# Tuning a nanobody against a plant MIF homolog

Our starting design is a nanobody that rests its CDR1 and CDR3 loops against the helices of its target, a macrophage migration inhibitory factor (MIF) homolog from Pentapetalae. Nothing here is measured: structures and binding effects alike are computational predictions.

Target: MPCLNISTNVNLDAVDISSLHSDATAAVAALLRRPEAHVMVVLKGSVSITFGGSADPAAHAELMSVGGFSPDVNQRLSAAIAAILEAKLSVPKHRFILKFYDVKGSDCGWNGSTC

Starting design: QVQLVETGGGLVQAGGSLRLSCAASGRSISEYNIAWFRQAPGTEREFVALIDRDGDTDYADSVKGRFVISRDNDKNMAYLQMNSLKSEDTAIYYCGAFYAKFDSDSLSDPDVLYWGQGTQVTVSS

This is the structural model for those sequences.
Amino acid sequence: MPCLNISTNVNLDAVDISSLHSDATAAVAALLRRPEAHVMVVLKGSVSITFGGSADPAAHAELMSVGGFSPDVNQRLSAAIAAILEAKLSVPKHRFILKFYDVKGSDCGWNGSTC
Amino acid sequence: QVQLVETGGGLVQAGGSLRLSCAASGRSISEYNIAWFRQAPGTEREFVALIDRDGDTDYADSVKGRFVISRDNDKNMAYLQMNSLKSEDTAIYYCGAFYAKFDSDSLSDPDVLYWGQGTQVTVSS
């Protein structure tokens, strides 16, 4: 059950958030080889962020999954998610940080149980 | 969601030409880079050509000089012009939409966000 949690200082009022959710879901599902129905995407806009002391457009994301990570997969996930955020939010790739959380199934709760 | 549908496949003699079309619906194709892949029986799906949102193109070595990828954002279409066809070009051809730009050696199935259903191309000698 992958979960991508995105926070950005960009105001989302004028953003097509539906297309962002769809594209992020498709990217995560394809690269982790999981059904889209099992992918969660959380998007939070207008969050206070500085990076290098600047409040210019930035984003921070956390991708949690029970397995599926590897150096190659993670590089491709980083590239795909960064490209989506740049296209949709105008966040430059060098102002985006993505953290990967490979969790045990027993540490992931879903459907009233663990994964 | 974007839906992609390929058309234009068929039977053609070696040395002939075909033009494949990729029709997008649900969202504008202008949002995406577009790639063509192909799959022959008993093989993995392989990269053929890409065109990015800016119109820059890249090709697999096996099709360079013979295939031309293009896009028409106003018609929500992408195209693959296939010339000087060879029997080894026989495959199911798929169009795919993606964001991250990779060179032809790096682009693979998991990089593609949305796939079409494919169209068969058969080259007879």
């Amino acid at each position: 059950m992958p979960c991508l949690n995105i926070s950005t200082n960009v105001n989302l009022d004028a953003v097509d958030i539906s297309s962002l959710h769809s594209d992020a879901t498709a990217a995560v599902a394809a690269l982790l080889r999981r059904p889209e129905a099992h992918v969660m995407v959380v998007l939070k806009g207008s969050v206070s962020i500085t990076f290098g002391g600047s409040a210019d457009p930035a984003a921070h994301a956390e991708l949690m999954s029970v397995g599926g990570f590897s150096p190659d997969v993670n590089q491709r996930l980083s590239a795909a998610i960064a490209a989506i955020l740049e296209a949709k939010l105008s966040v430059p790739k060098h102002r985006f940080i993505l953290k990967f959380y490979d969790v045990k199934g027993s540490d992931c709760g879903w459907n009233g149980s663990t994964c | 969601q974007v839906q992609l549908v390929e058309t234009g496949g068929g039977l053609v003699q070696a040395g002939g030409s075909l033009r494949l079309s990729c029709a997008a619906s649900g969202r504008s194709i202008s949002e995406y880079n577009i790639a063509w892949f192909r799959q022959a029986p008993g093989t993995e799906r392989e990269f053929v050509a890409l065109i990015d949102r800016d119109g820059d193109t890249d090709y697999a070595d096996s099709v360079k000089g013979r295939f031309v990828i293009s896009r028409d954002n106003d018609k929500n279409m992408a195209y693959l012009q296939m010339n000087s066809l060879k029997s080894e070009d026989t495959a199911i051809y798929y169009c795919g939409a993606f964001y991250a730009k990779f060179d032809s050696d790096s682009l693979s199935d998991p990089d593609v966000l949305y796939w079409g259903q494919g169209t068969q191309v058969t080259v007879s000698s």

Numbering is sequential along each chain, not by an antibody scheme. The binder's R27, Y32, Y99, L113 and Y114 gather around target D23. Salt bridges join binder R27 to target D23, binder E31 to target K88, and binder D111 to target R76. Each trial mutates the current lead, which at first is this design.

## 1. Y to V at position 99

Should we expect Y to V at position 99 to keep, gain or lose binding? It is predicted to gain a great deal, and becomes the current lead.

In CDR3, Y99 hydrogen-bonds to target D23 and K88 and lies against D23, I84 and A87. Valine gives up those bonds and settles on target A83 and I84, while binder Y114 gains a hydrogen bond to target S22. A compact hydrophobic group seems to suit this nonpolar patch better.

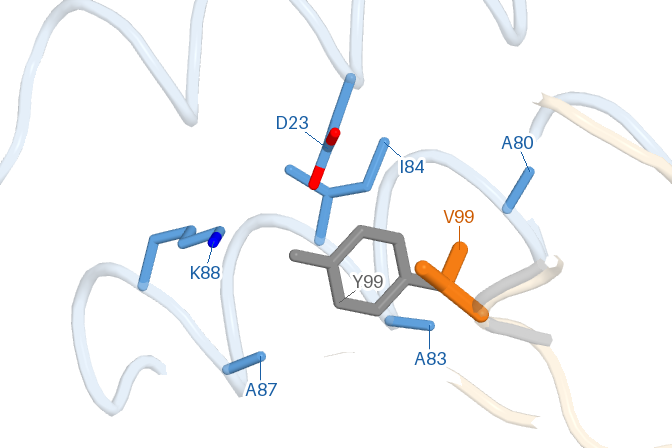
Y to V at position 99, with the old side chain gray, the new one orange, and target residues including D23, A83, I84 and K88 blue. These views use one predicted model apiece and draw its polar contacts as dashes; the discussion ignores those that don't recur across predictions.

## 2. P to S at position 110

How would the binder fare with P to S at position 110? Likely better than the current lead, and the mutation is kept.

This CDR3 proline rests on target L31, whereas serine only grazes A30 and L31. The contacts don't explain the gain, though releasing proline's backbone constraint may help the loop settle.

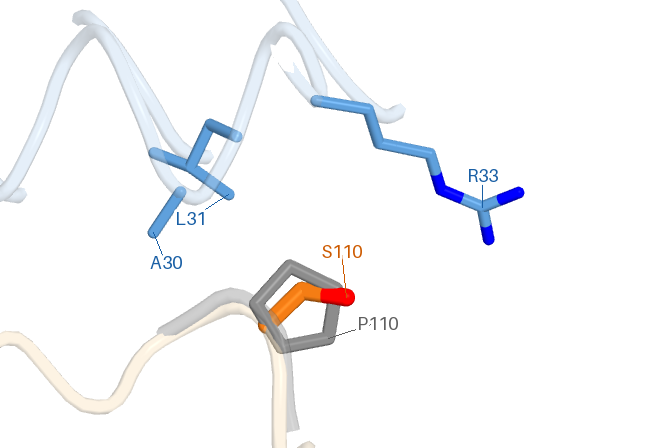
P to S at position 110, near target A30, L31 and R33.

## 3. L to I at position 113

Would we regret ordering L to I at position 113? Not really: predicted binding is about the same, and the current lead stays.

Both isomers, here in CDR3, lie against target D23, A26 and A27, so moving the branch point appears to matter little.

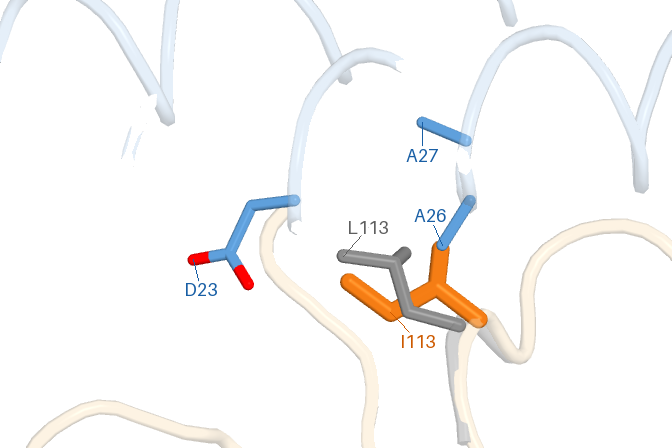
L to I at position 113, with target D23, A26 and A27.

## 4. D to E at position 111

Does D to E at position 111 keep, gain or lose binding? It is expected to lose heavily, so D111 stays.

Either acid in this CDR3 position leans on target R76 and forms a salt bridge with it, and the variant even adds contact between binder F102 and target A79. The contacts leave the loss unexplained; perhaps the extra methylene strains the loop.

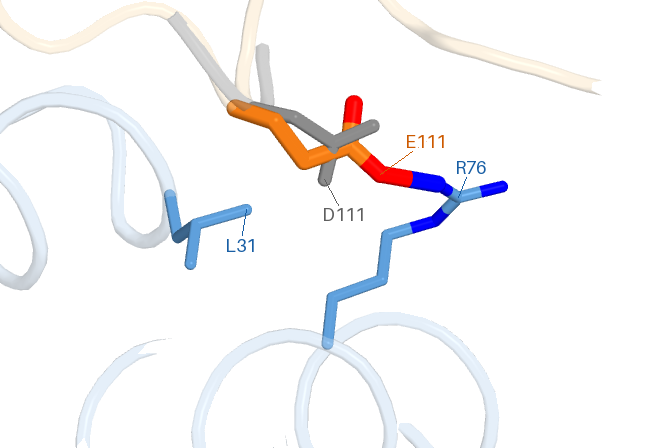
D to E at position 111, with target L31 and R76.

## 5. R to K at position 27

Were the binder to carry R to K at position 27, how would it compare? Likely worse than the current lead, which retains arginine.

In CDR1, R27 rests on target S19 and pairs with D23. Lysine does both and adds hydrogen bonds to S19, so lost contacts are not the explanation. Arginine's broad, flat charged group may simply meet D23 better.

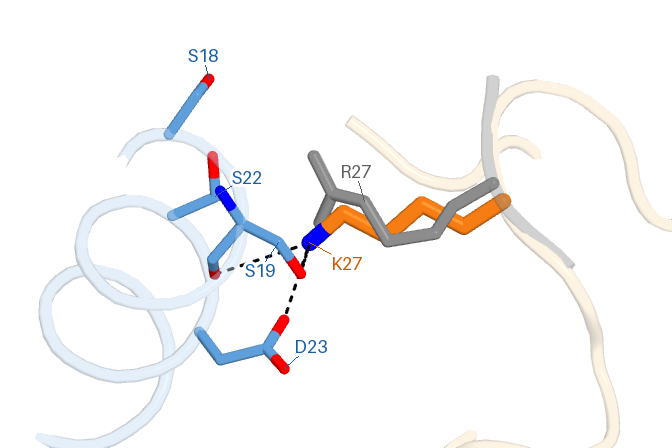
R to K at position 27, with target S19, S22 and D23.

## 6. R to W at position 27

Is R to W at position 27 an order we would regret? Probably: predicted binding is far worse, and we leave it behind.

Tryptophan cannot replace arginine's salt bridge to target D23, a plausible cause. The variant cannot be placed reliably, however, so its contacts are unknown.

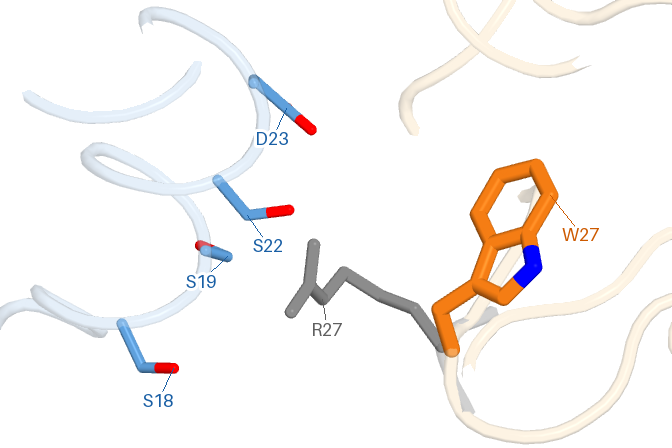
R to W at position 27, laid onto the earlier design's pose beside target S19, S22 and D23.

## 7. L to Y at position 113

Would binding hold, rise or fall with L to Y at position 113? It is predicted to fall sharply, so the current lead stands.

Tyrosine keeps leucine's contacts with target A26 and A27 but trades D23 for I84, and binder A100 comes off target A79. The large ring may be wedging CDR3 out of position.

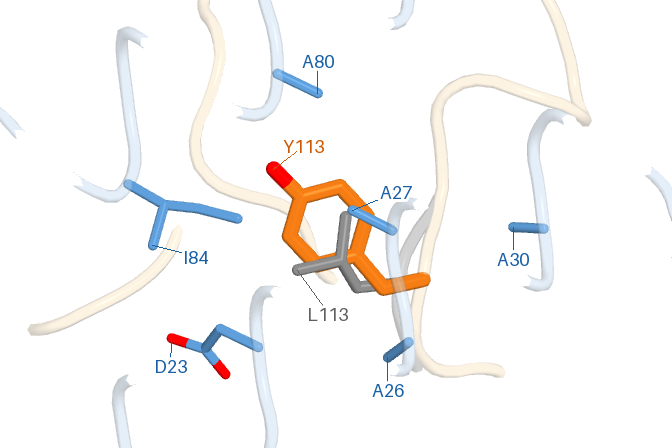
L to Y at position 113, with target D23, A26, A27 and I84.

## 8. S to R at position 108

How would S to R at position 108 fare against the current lead? Likely better, and it is carried forward.

This CDR3 serine only brushes target R76. Arginine lies along R76 and reaches target D72 to form a salt bridge. Those gains apparently outweigh the like charges now close together: binder R108 with target R76, and binder R27 with target K88.

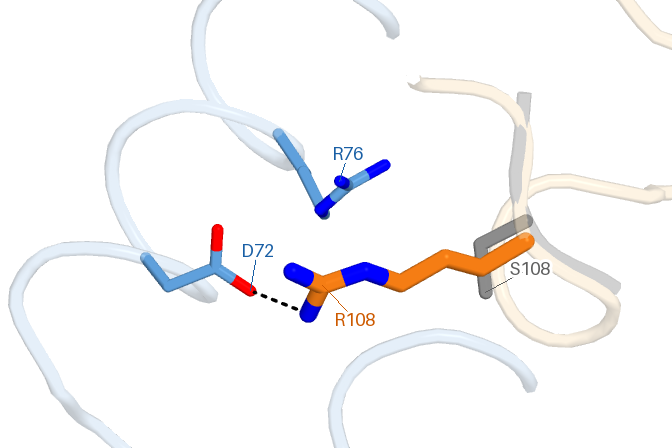
S to R at position 108, with target D72 and R76.

## 9. Mutations at positions 32, 102 and 113

Would we regret combining Y to F at position 32, F to Y at position 102 and L to I at position 113? No, predicted binding improves, and all three join the current lead.

In CDR1, F32 lacks the hydroxyl that bonded to target D23 and now hardly meets that residue. In CDR3, Y102 rests on target R76, which phenylalanine only skimmed, while I113 keeps leucine's contacts. Isoleucine alone is neutral in trial 3, but we cannot credit any single mutation here.

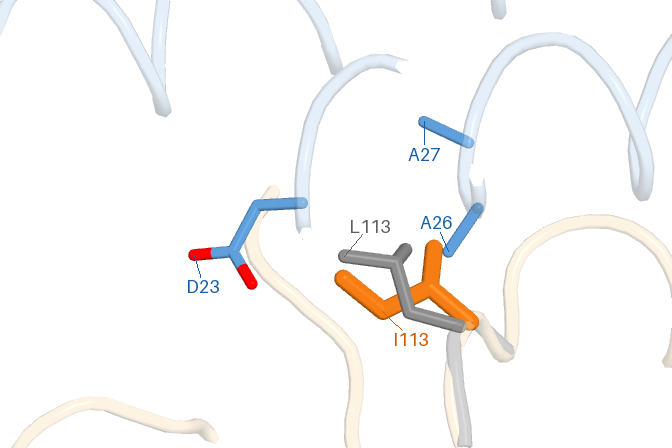
L to I at position 113, beside target D23, A26 and A27.

## 10. V to F at position 112

Should V to F at position 112 keep, gain or lose binding? The prediction is a large loss, so valine stays.

Both side chains scarcely reach target A30, but binder Y114 loses its hydrogen bond to the backbone of target S22. Added bulk may disturb CDR3 even from the edge of the interface.

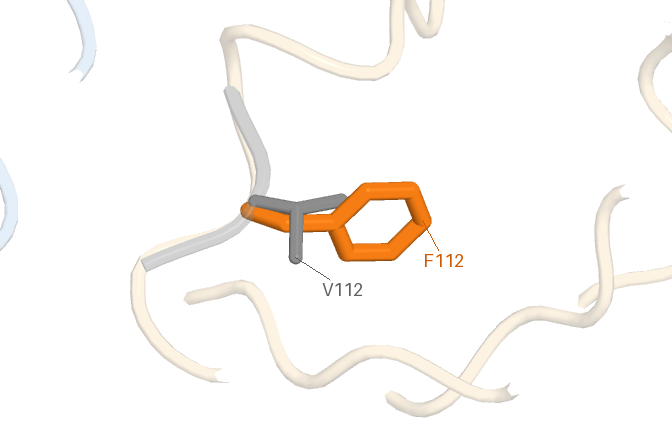
V to F at position 112, with no target residue close enough to draw.

## 11. R to L at position 27

Where would R to L at position 27 leave the binder? Likely far behind the current lead, so it is not adopted.

Arginine touches target S19 and pairs with D23, while the leucine variant has no trustworthy modelled placement. Removing the charge would ease any repulsion from target K88, but the salt bridge presumably matters more.

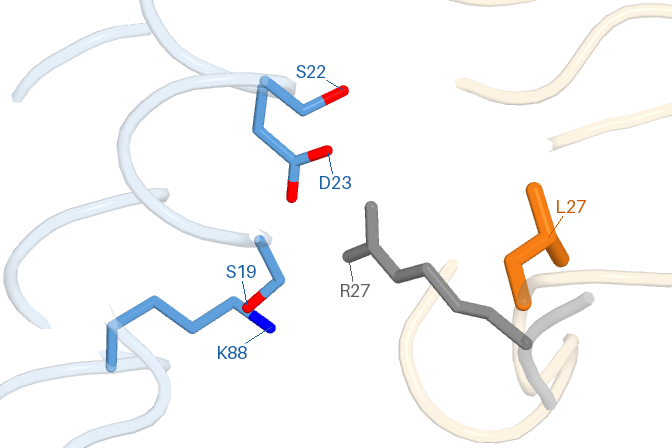
R to L at position 27, laid onto the earlier design's pose beside target S19, D23 and K88.

## 12. I to P at position 113

Would we be sorry to order I to P at position 113? Probably: computed binding is much worse, and isoleucine remains.

Of target D23, A26 and A27, proline holds only A26. Binder V99 also loses target A80, and binder A100 loses target A79, suggesting that proline's constrained backbone distorts the loop.

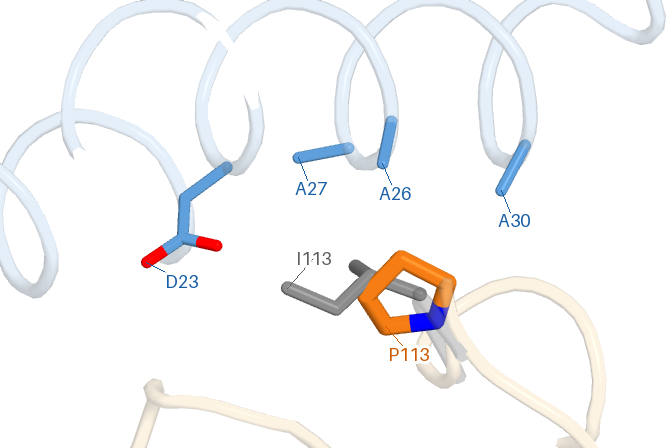
I to P at position 113, with target D23, A26, A27 and A30.

## 13. A to I at position 100

Do we expect A to I at position 100 to preserve, strengthen or weaken binding? It is predicted to weaken it greatly, so alanine stays.

This CDR3 alanine sits on target A79, and isoleucine touches A80 as well. Extra contact does not account for a loss, but there may be too little room against the helix for a branched side chain.

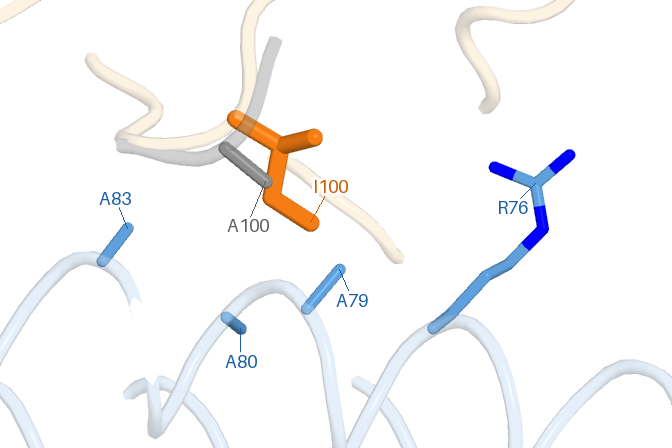
A to I at position 100, with target R76, A79, A80 and A83.

## 14. I to M at position 113

How would a binder with I to M at position 113 compare? Likely on par with the current lead, which is unchanged.

Methionine covers the same target D23, A26 and A27, although binder V99 slips off target A80. Like leucine, it seems to supply a suitable amount of nonpolar bulk.

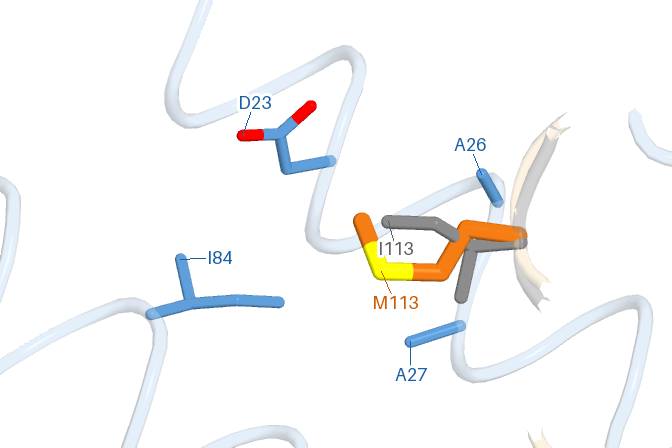
I to M at position 113, with target D23, A26, A27 and I84.

## 15. S to I at position 110

Is S to I at position 110 a mutation we would regret? Not really: expected binding is about level, and serine stays.

Serine skims target A30, L31 and R33, whereas isoleucine presses on L31 and R76. Binder R108 also comes near the like charge of target R33, which might offset the added packing.

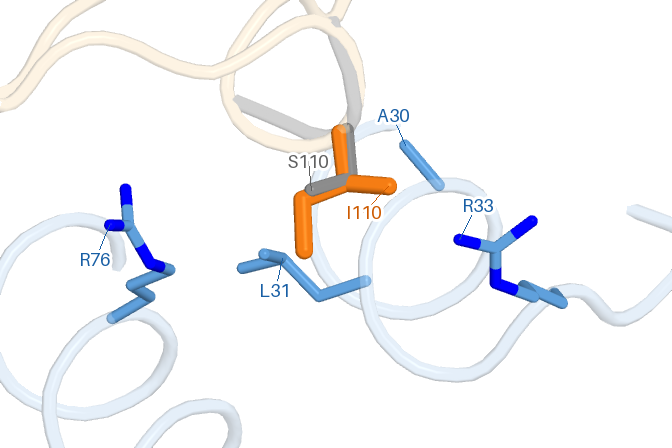
S to I at position 110, with target A30, L31, R33 and R76.

## 16. R to F at position 53

Will R to F at position 53 keep, gain or lose binding? It is predicted to keep it, and the current lead stands.

This CDR2 arginine only grazes target A87, and phenylalanine finds no lasting contact, so the position probably contributes little.

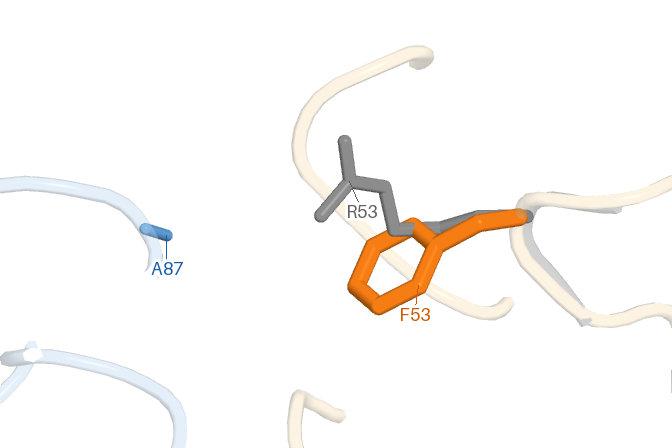
R to F at position 53, near target A87.

## What this target wants from a binder

The best design is the one from trial 9, predicted to bind far better than the start. Its new residues are F32, V99, Y102, R108, S110 and I113.

Final design: QVQLVETGGGLVQAGGSLRLSCAASGRSISEFNIAWFRQAPGTEREFVALIDRDGDTDYADSVKGRFVISRDNDKNMAYLQMNSLKSEDTAIYYCGAFVAKYDSDSLRDSDVIYWGQGTQVTVSS

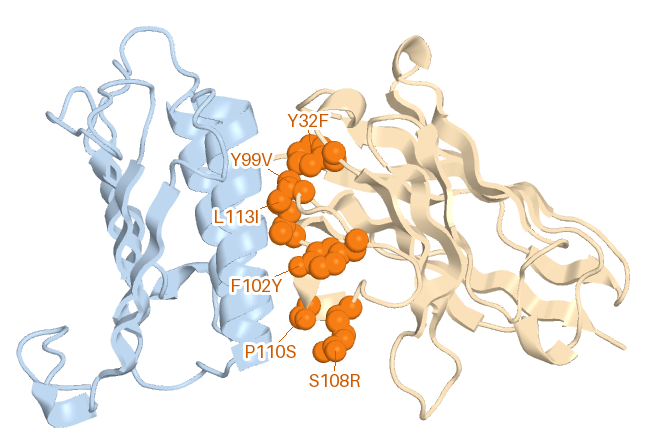
The final complex, with the target pale blue, the binder pale orange, and side chains that differ from the start as orange spheres.

The predictions favor charged anchors on either side of a closely fitted nonpolar center. On one side, target D23 takes a salt bridge from binder R27 and hydrogen bonds from binder Y114, while binder E31 pairs with target K88. On the other, binder R108 pairs with target D72, and binder D111 with target R76, which binder Y102 and S106 also contact. The roles of binder E31, S106 and Y114 rest on modelled contacts alone.

In the center, the target's alanine-rich helices favor modest side chains on the binder: valine at 99, alanine at 100, and isoleucine, leucine or methionine at 113. Position 110 accepts serine or isoleucine, and position 53 tolerates phenylalanine.

The predictions argue against extra bulk at 100 or 112, tyrosine at 99 or 113, proline at 110 or 113, and hydrophobic replacements at 27. Even lysine at 27 and glutamate at 111 reduce predicted binding despite keeping their salt bridges, so these anchors appear to need a particular shape as well as a charge.